# Changing a minibinder against a DinB-like protein

The target is a DinB-like domain-containing protein from Bacteroidota.

Target sequence: MNQQKIFVQMALHSWNTQLARAEKIFSSFSEAAFYLPVAPGKNRVIYLYGHLAAYHDALKETLGIGKRTEPEFAAIFLQNPDDSDAVMPSITELKKYWELVHSELNELFANTSEDDWFKRHNAMTDEDFEKDPSRNRLSVLLNRANHIAYHIGQVILVNPGNS

Starting binder sequence: DDDDDDDFFFDDSNDSAFLRLLRAFRAELIAELNWIYDFLRKSALDPEQREVLEALFEFLQDQVKEVEEMIEEEEAESGFV

The two are predicted to dock like this:
């Protein structure tokens, strides 16, 4: 009983810690460095920034707690790999998008009850959930926190271009 | 449809689902730690890059320890220990 409440708090702490670390790292990049790939032939920093924001925008719908702000960004940042030929939002537009998504998530998470975290998420059928109730909304949040950590490891390899 | 279930009951309780969640999260943390460790070992990192990855590694290690304690407590409560 008390363990489940503590675990929800741990999951939210992990999410907030990883998000804050990512924000600090992305804020360190010069504009020129923001367009660098994380390694030869790999995604650029700007793509990963938009990718995280778009993934977290979609998270509102997966958790059943909100709607995406920019559903058309899925084509750019989720459904396709980084492509320098694709029209992309500016750094300024992406920073505003990032702030809107994460400000809204902060409010939505604060209003999500402990019991709601253990409900089925929207990417899952009722039948599948009955067979494995551990695949709940909290499992998605934990996965997304680890997803941030994964991309932190990628972007930290790029010289931020500061002096 | 007469299943042979004379001792099969309530072992699939919400506690069982919670324990599976804890174990799944532990497995994800371990996979992330392994990835970061491989990167720390194989990559030419400057001191600032290394510091960030080491801090991330330590954070995830601390989460593993906390989750393992929760797993032990949950196993004791379920009577499966």
């Amino acid at each position: 009983m008390n363990q489940q409440k503590i675990f929800v708090q741990m999951a939210l702490h992990s999410w907030n810690t990883q998000l804050a670390r990512a924000e600090k790292i992305f804020s360190s990049f010069s504009e020129a460095a923001f367009y660098l790939p994380v390694a030869p032939g790999k995604n650029r920093v700007i793509y990963l920034y938009g990718h995280l924001a778009a993934y977290h925008d979609a998270l509102k719908e997966t958790l059943g707690i909100g709607k995406r702000t920019e559903p058309e960004f899925a084509a750019i940042f989720l459904q396709n790999p980084d492509d320098s030929d694709a029209v992309m939002p500016s750094i300024t537009e992406l920073k505003k998008y990032w702030e809107l998504v994460h400000s809204e998530l902060n409010e939505l998470f604060a209003n999500t009850s402990e019991d709601d975290w253990f409900k089925r998420h929207n990417a899952m059928t009722d039948e599948d959930f009955e067979k494995d109730p551990s695949r709940n909304r909290l499992s998605v949040l934990l996965n997304r926190a680890n997803h941030i950590a994964y991309h932190i490891g990628q972007v930290i390899l790029v010289n931020p271009g500061n002096s | 449809d007469d299943d042979d279930d004379d001792d099969f009951f309530f072992d699939d309780s919400n506690d069982s689902a919670f324990l599976r969640l804890l174990r799944a999260f532990r497995a994800e943390l371990i996979a992330e730690l392994n990835w970061i460790y491989d990167f720390l070992r194989k990559s030419a990192l400057d001191p600032e890059q290394r510091e960030v990855l080491e801090a991330l590694f330590e954070f995830l290690q601390d989460q593993v320890k906390e989750v393992e304690e929760m797993i032990e407590e949950e196993e004791a409560e379920s009577g499966f220990v």

All structures and binding effects described here come from prediction, not measurement.

## Tyrosine in place of Glu28

Is a mutant with tyrosine in place of the binder's Glu28 expected to keep, gain or lose binding? It is likely to lose a great deal. In the starting design, our reference, this first-helix glutamate hydrogen-bonds to the target's Asn146. The mutant cannot be placed reliably on the target, perhaps because a rigid ring fits poorly here.

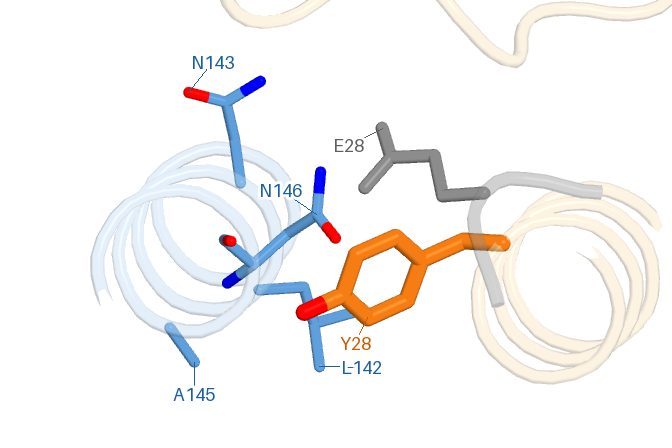
Tyrosine (orange) in place of Glu28 (gray), with target residues Leu142, Asn143, Ala145 and Asn146 (blue). The close-ups each come from a single predicted structure, whose polar contacts are dashed; a bond that most other predictions lack is treated as absent in the text.

## Alanine in place of Val67

What happens if we put alanine in place of Val67, on the binder's second helix? Predicted binding gets weaker. Valine rests against the target's Met10, whereas alanine, apparently too short, makes no lasting contact.

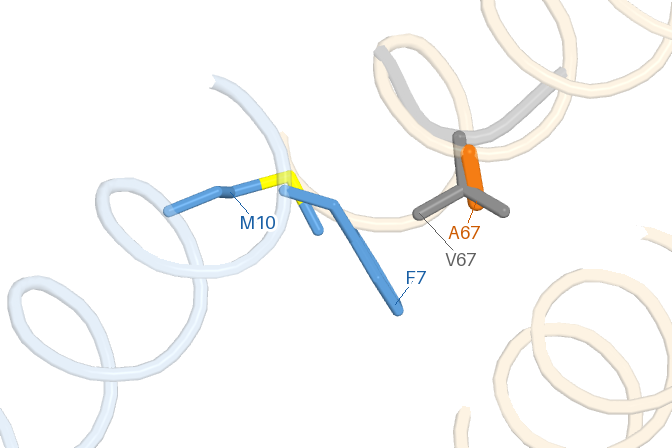
Alanine in place of Val67, with target Phe7 and Met10.

## Asparagine in place of Phe25

Does asparagine in place of the binder's Phe25 help or harm? It harms predicted binding badly. The first-helix ring lies against the target's Phe7, Met10 and Leu142, a nonpolar patch that a small amide probably covers poorly. No dependable binding mode emerges.

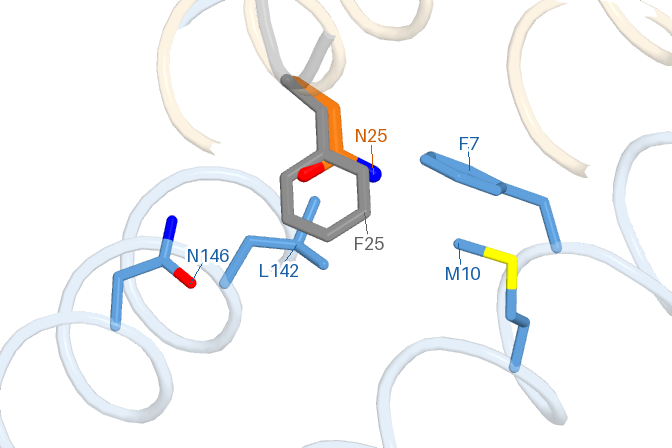
Asparagine in place of Phe25, laid onto the reference pose, with target Phe7, Met10, Leu142 and Asn146.

## Tyrosine in place of Leu60

Is tyrosine in place of the binder's Leu60 expected to enhance or reduce affinity? It is expected to enhance it. From the second helix, leucine only grazes the target's Gln18 and Asn146. Tyrosine hydrogen-bonds to Asn146 and packs against Ala149, so its reach and hydroxyl plausibly explain the gain.

Elsewhere, the binder's Glu32 and Trp35 gain packing, while Glu32 and Met70 each lose a hydrogen bond. This mutant becomes the reference.

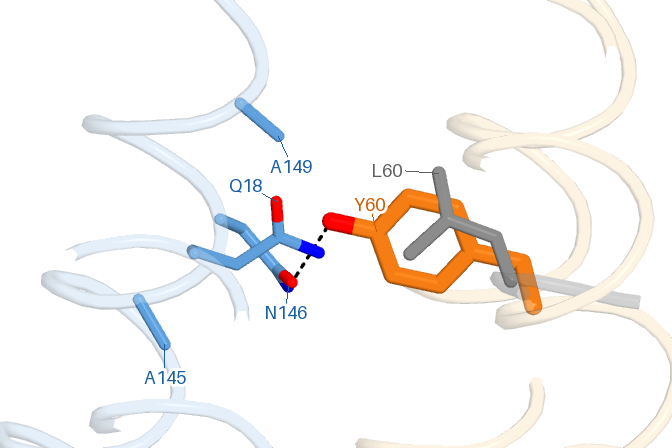
Tyrosine in place of Leu60, with target Gln18, Ala145, Asn146 and Ala149.

## Glycine in place of Ala17 and methionine in place of Phe25

With glycine at 17 and methionine at 25, both on the first helix, is the binder likely to keep, gain or lose binding? A heavy loss is likely, and its position on the target becomes uncertain. Ala17 touches the target's Pro133, and Phe25 covers the patch around Met10. Glycine may loosen the helix, and methionine lacks a flat ring, but their effects cannot be separated.

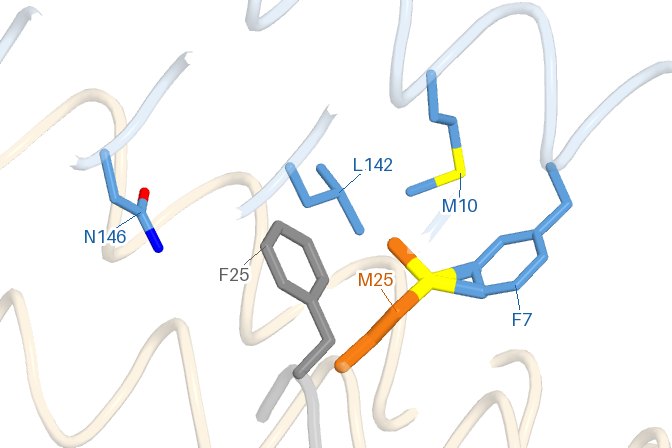
Methionine in place of Phe25, with target Phe7, Met10, Leu142 and Asn146.

## Isoleucine in place of Phe18 and alanine in place of Val52

What if the binder takes isoleucine at 18 and alanine at 52? Modelled binding gets much weaker, with no trustworthy arrangement of the complex. Phe18, on the first helix, contacts the target's Gln3, Gln4, Phe7 and Phe118. Val52, on the second, meets the target's Ile156. Both changes remove nonpolar surface, so either could be responsible.

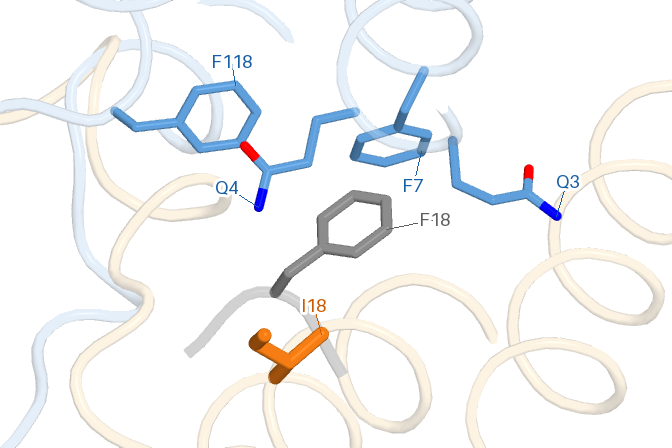
Isoleucine in place of Phe18, laid onto the reference pose, with target Gln3, Gln4, Phe7 and Phe118.

## Arginine in place of Met70

Is the binder helped or harmed by arginine in place of Met70? The prediction is serious harm. This second-helix methionine nestles against the target's Gln3, Ile6 and Phe7. The mutant has no clear docking position, which suggests that this largely nonpolar spot resists a long, charged side chain.

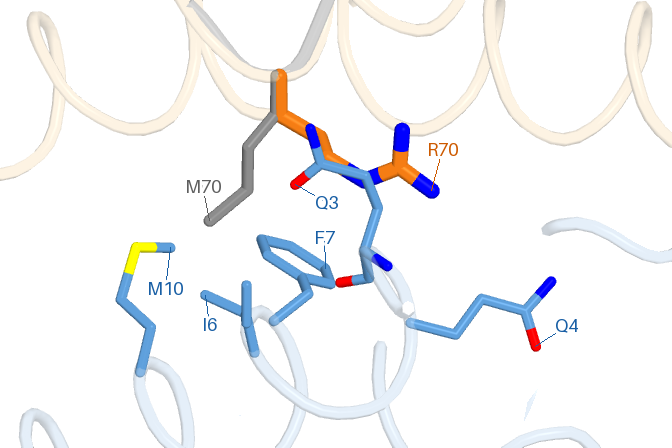
Arginine in place of Met70, laid onto the reference pose, with target Gln3, Gln4, Ile6, Phe7 and Met10.

## Glutamine in place of Leu56 and leucine in place of Met70

Should we expect glutamine at 56 and leucine at 70, both on the binder's second helix, to raise or lower affinity? We should expect a large rise. Leu56 packs against the target's Ala149, whereas glutamine hydrogen-bonds to the target's Gln18 and Arg21 and leans on that arginine. Leu70 keeps methionine's partners, Gln3, Ile6 and Phe7.

The binder's Gln63 also gains contact with the target's Met10, while Glu28 loses its hydrogen bond and Trp35 loses packing. The new polar bonds are a tempting explanation, but neither change is tested alone. Both pass into the reference.

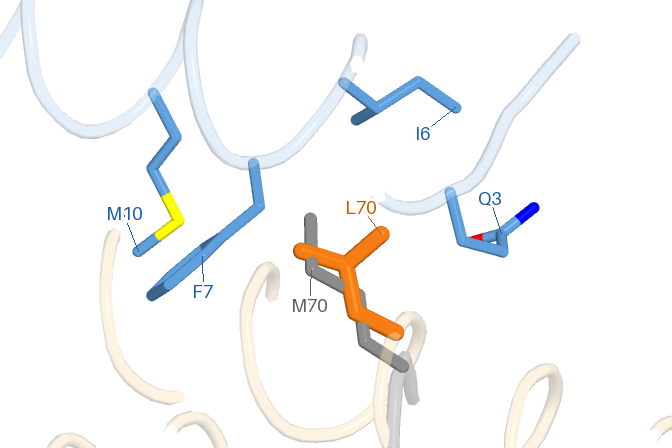
Leucine in place of Met70, with target Gln3, Ile6, Phe7 and Met10.

## Serine in place of Tyr60

Will serine in place of the binder's Tyr60 preserve, strengthen or weaken binding? It is likely to weaken it greatly. Tyrosine reaches the target's Asn146 and Ala149, but serine holds on to neither. A hydroxyl seems of little use on so short a side chain.

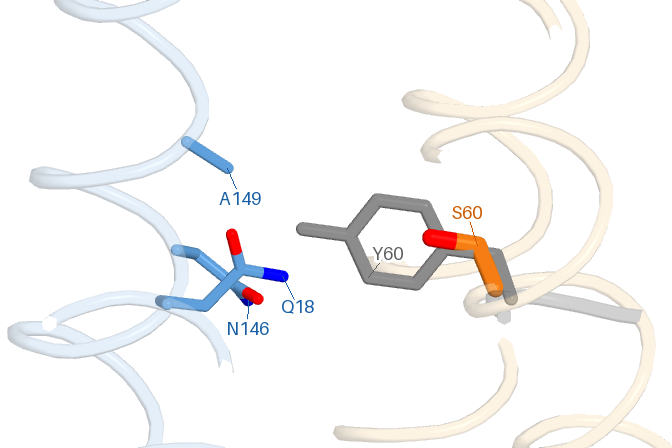
Serine in place of Tyr60, with target Gln18, Asn146 and Ala149.

## Glycine in place of Tyr60

What happens with glycine in place of the binder's Tyr60? Predicted binding falls sharply. The contacts with the target's Asn146 and Ala149 vanish, and the binder's Leu53 leaves the target's Ile156, although Gln63 gains a hydrogen bond to the target's Ser14. Together, leucine, serine and glycine suggest that this position benefits from both length and a polar tip.

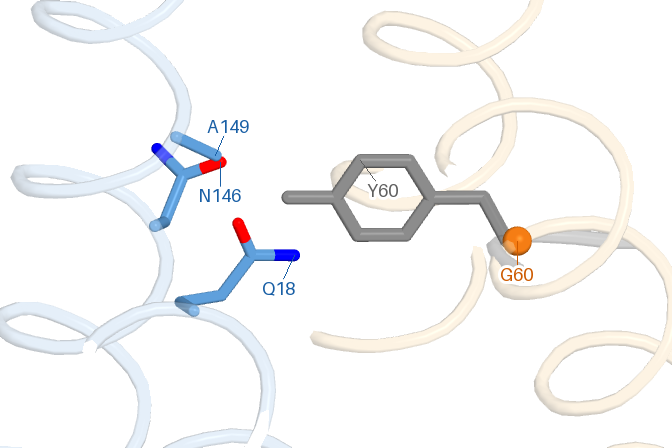
Glycine in place of Tyr60, with target Gln18, Asn146 and Ala149.

## Phenylalanine in place of Leu21

Does phenylalanine in place of the binder's Leu21 help or hurt? It hurts modelled binding severely. This first-helix leucine fits against the target's Phe7 and Ser139. The mutant finds no convincing fit, possibly because the space is too tight for a ring.

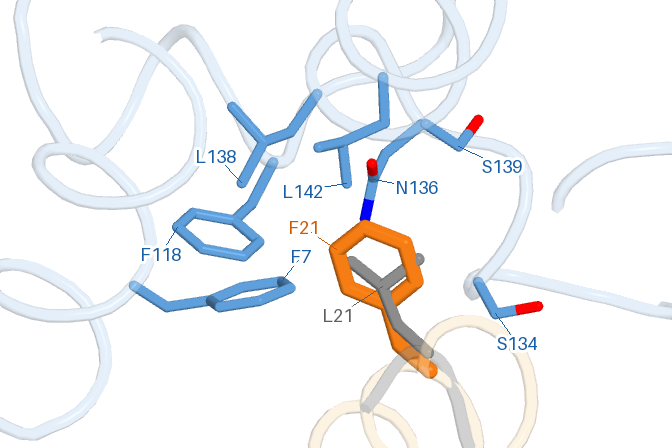
Phenylalanine in place of Leu21, with target Phe7, Phe118, Ser134, Asn136, Leu138, Ser139 and Leu142.

## Glutamine in place of Phe18

Is glutamine in place of the binder's Phe18 expected to increase or reduce affinity? It is expected to reduce it greatly, leaving the complex poorly defined. Glutamine probably cannot replace the ring's packing against the target's Phe7 and Phe118. The earlier isoleucine mutant agrees, though it carries a second change.

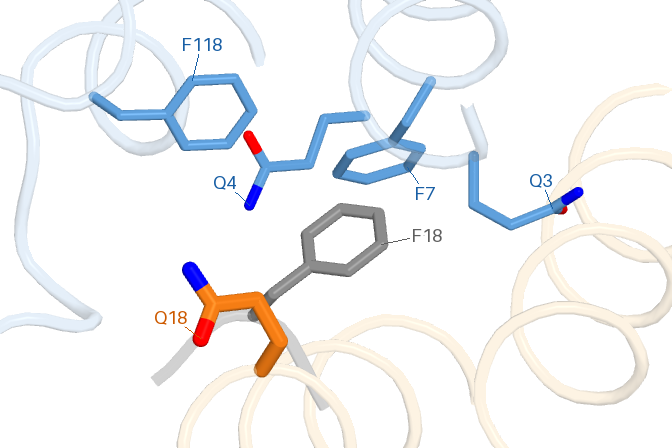
Glutamine in place of Phe18, laid onto the reference pose, with target Gln3, Gln4, Phe7 and Phe118.

## Tyrosine in place of Phe59

With tyrosine in place of Phe59, does the binder stand to keep, gain or lose binding? A large loss is likely. The second-helix phenylalanine lies on the target's His13, Ser14 and Thr17, and tyrosine retains only His13 and Thr17. Yet the binder's Glu28 and Gln63 gain hydrogen bonds, so the contacts do not explain a drop this big.

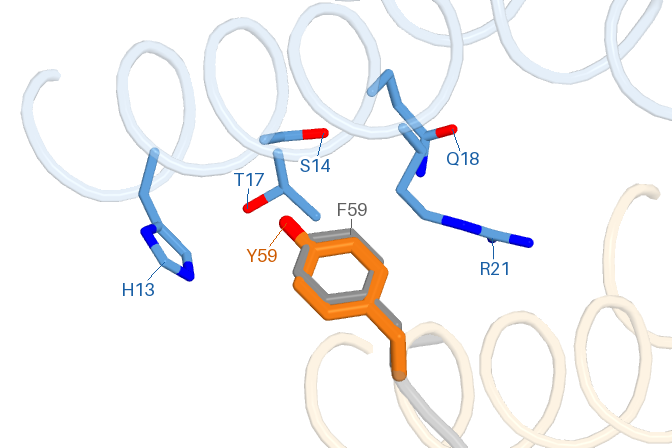
Tyrosine in place of Phe59, with target His13, Ser14, Thr17, Gln18 and Arg21.

## Lysine in place of Glu32

What comes of putting lysine in place of Glu32, on the binder's first helix? Computed binding weakens. Glutamate just brushes the target's Asn146, while lysine packs against it and the binder's Glu28 regains its bond there. However, the binder's Tyr60 loses contact with the target's Ala149, so the lysine may be disturbing a useful neighbor.

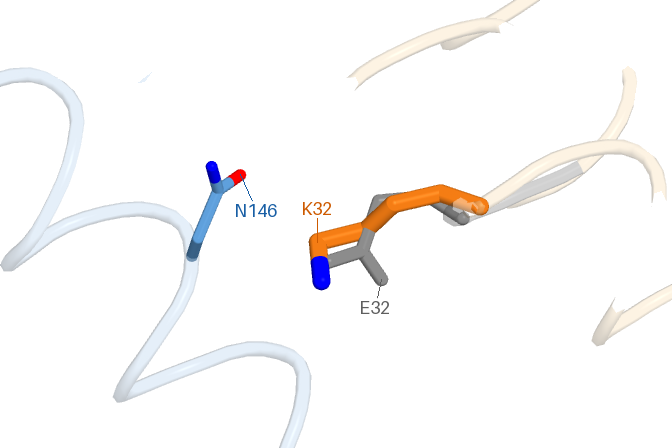
Lysine in place of Glu32, with target Asn146.

## Arginine in place of Ala24

Does arginine in place of the binder's Ala24 help or harm? It helps predicted binding. This first-helix alanine has no regular target partner, whereas arginine hydrogen-bonds to both the side chain and the backbone of Ser134, in a target loop. Its length and hydrogen-bond donors appear to suit that polar site. The change joins the reference.

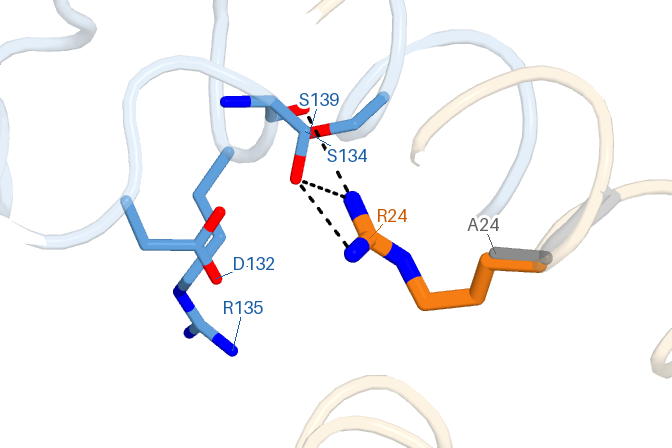
Arginine in place of Ala24, with target Asp132, Ser134, Arg135 and Ser139.

## What the target wants from a binder

The best design carries Arg24, Gln56, Tyr60 and Leu70. It is predicted to bind far better than the starting design, and its interface is modelled with confidence.

Final binder sequence: DDDDDDDFFFDDSNDSAFLRLLRRFRAELIAELNWIYDFLRKSALDPEQREVLEAQFEFYQDQVKEVEELIEEEEAESGFV

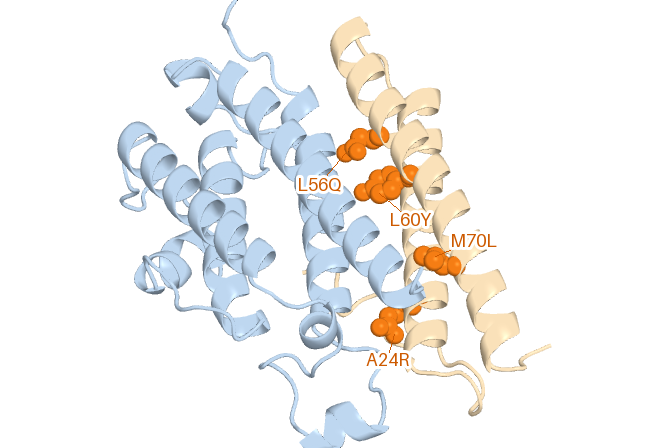
The final complex, with the target in pale blue, the binder in pale orange and the changed side chains as orange spheres.

The predictions favor close nonpolar packing around the target's Phe7 and Met10. In the binder, that means phenylalanine at 18 and 25, leucine at 21, valine over alanine at 67, and leucine or methionine at 70. Phe59 covers the target's His13, Ser14 and Thr17, while the binder's Val52 and Leu53 meet Ile156.

They also favor polar groups with enough reach. The binder's Tyr60 bonds to the target's Asn146, Arg24 to Ser134, and Gln56 to Gln18 and Arg21, although Gln56 is assessed only alongside Leu70.

They argue against amides at binder positions 18 and 25, arginine at 70, tiny residues at 60, phenylalanine at 21, tyrosine at 28 or 59, and lysine at 32. Extra hydrogen bonds alone do not assure better predicted binding, and they seem most useful when the surrounding packing holds.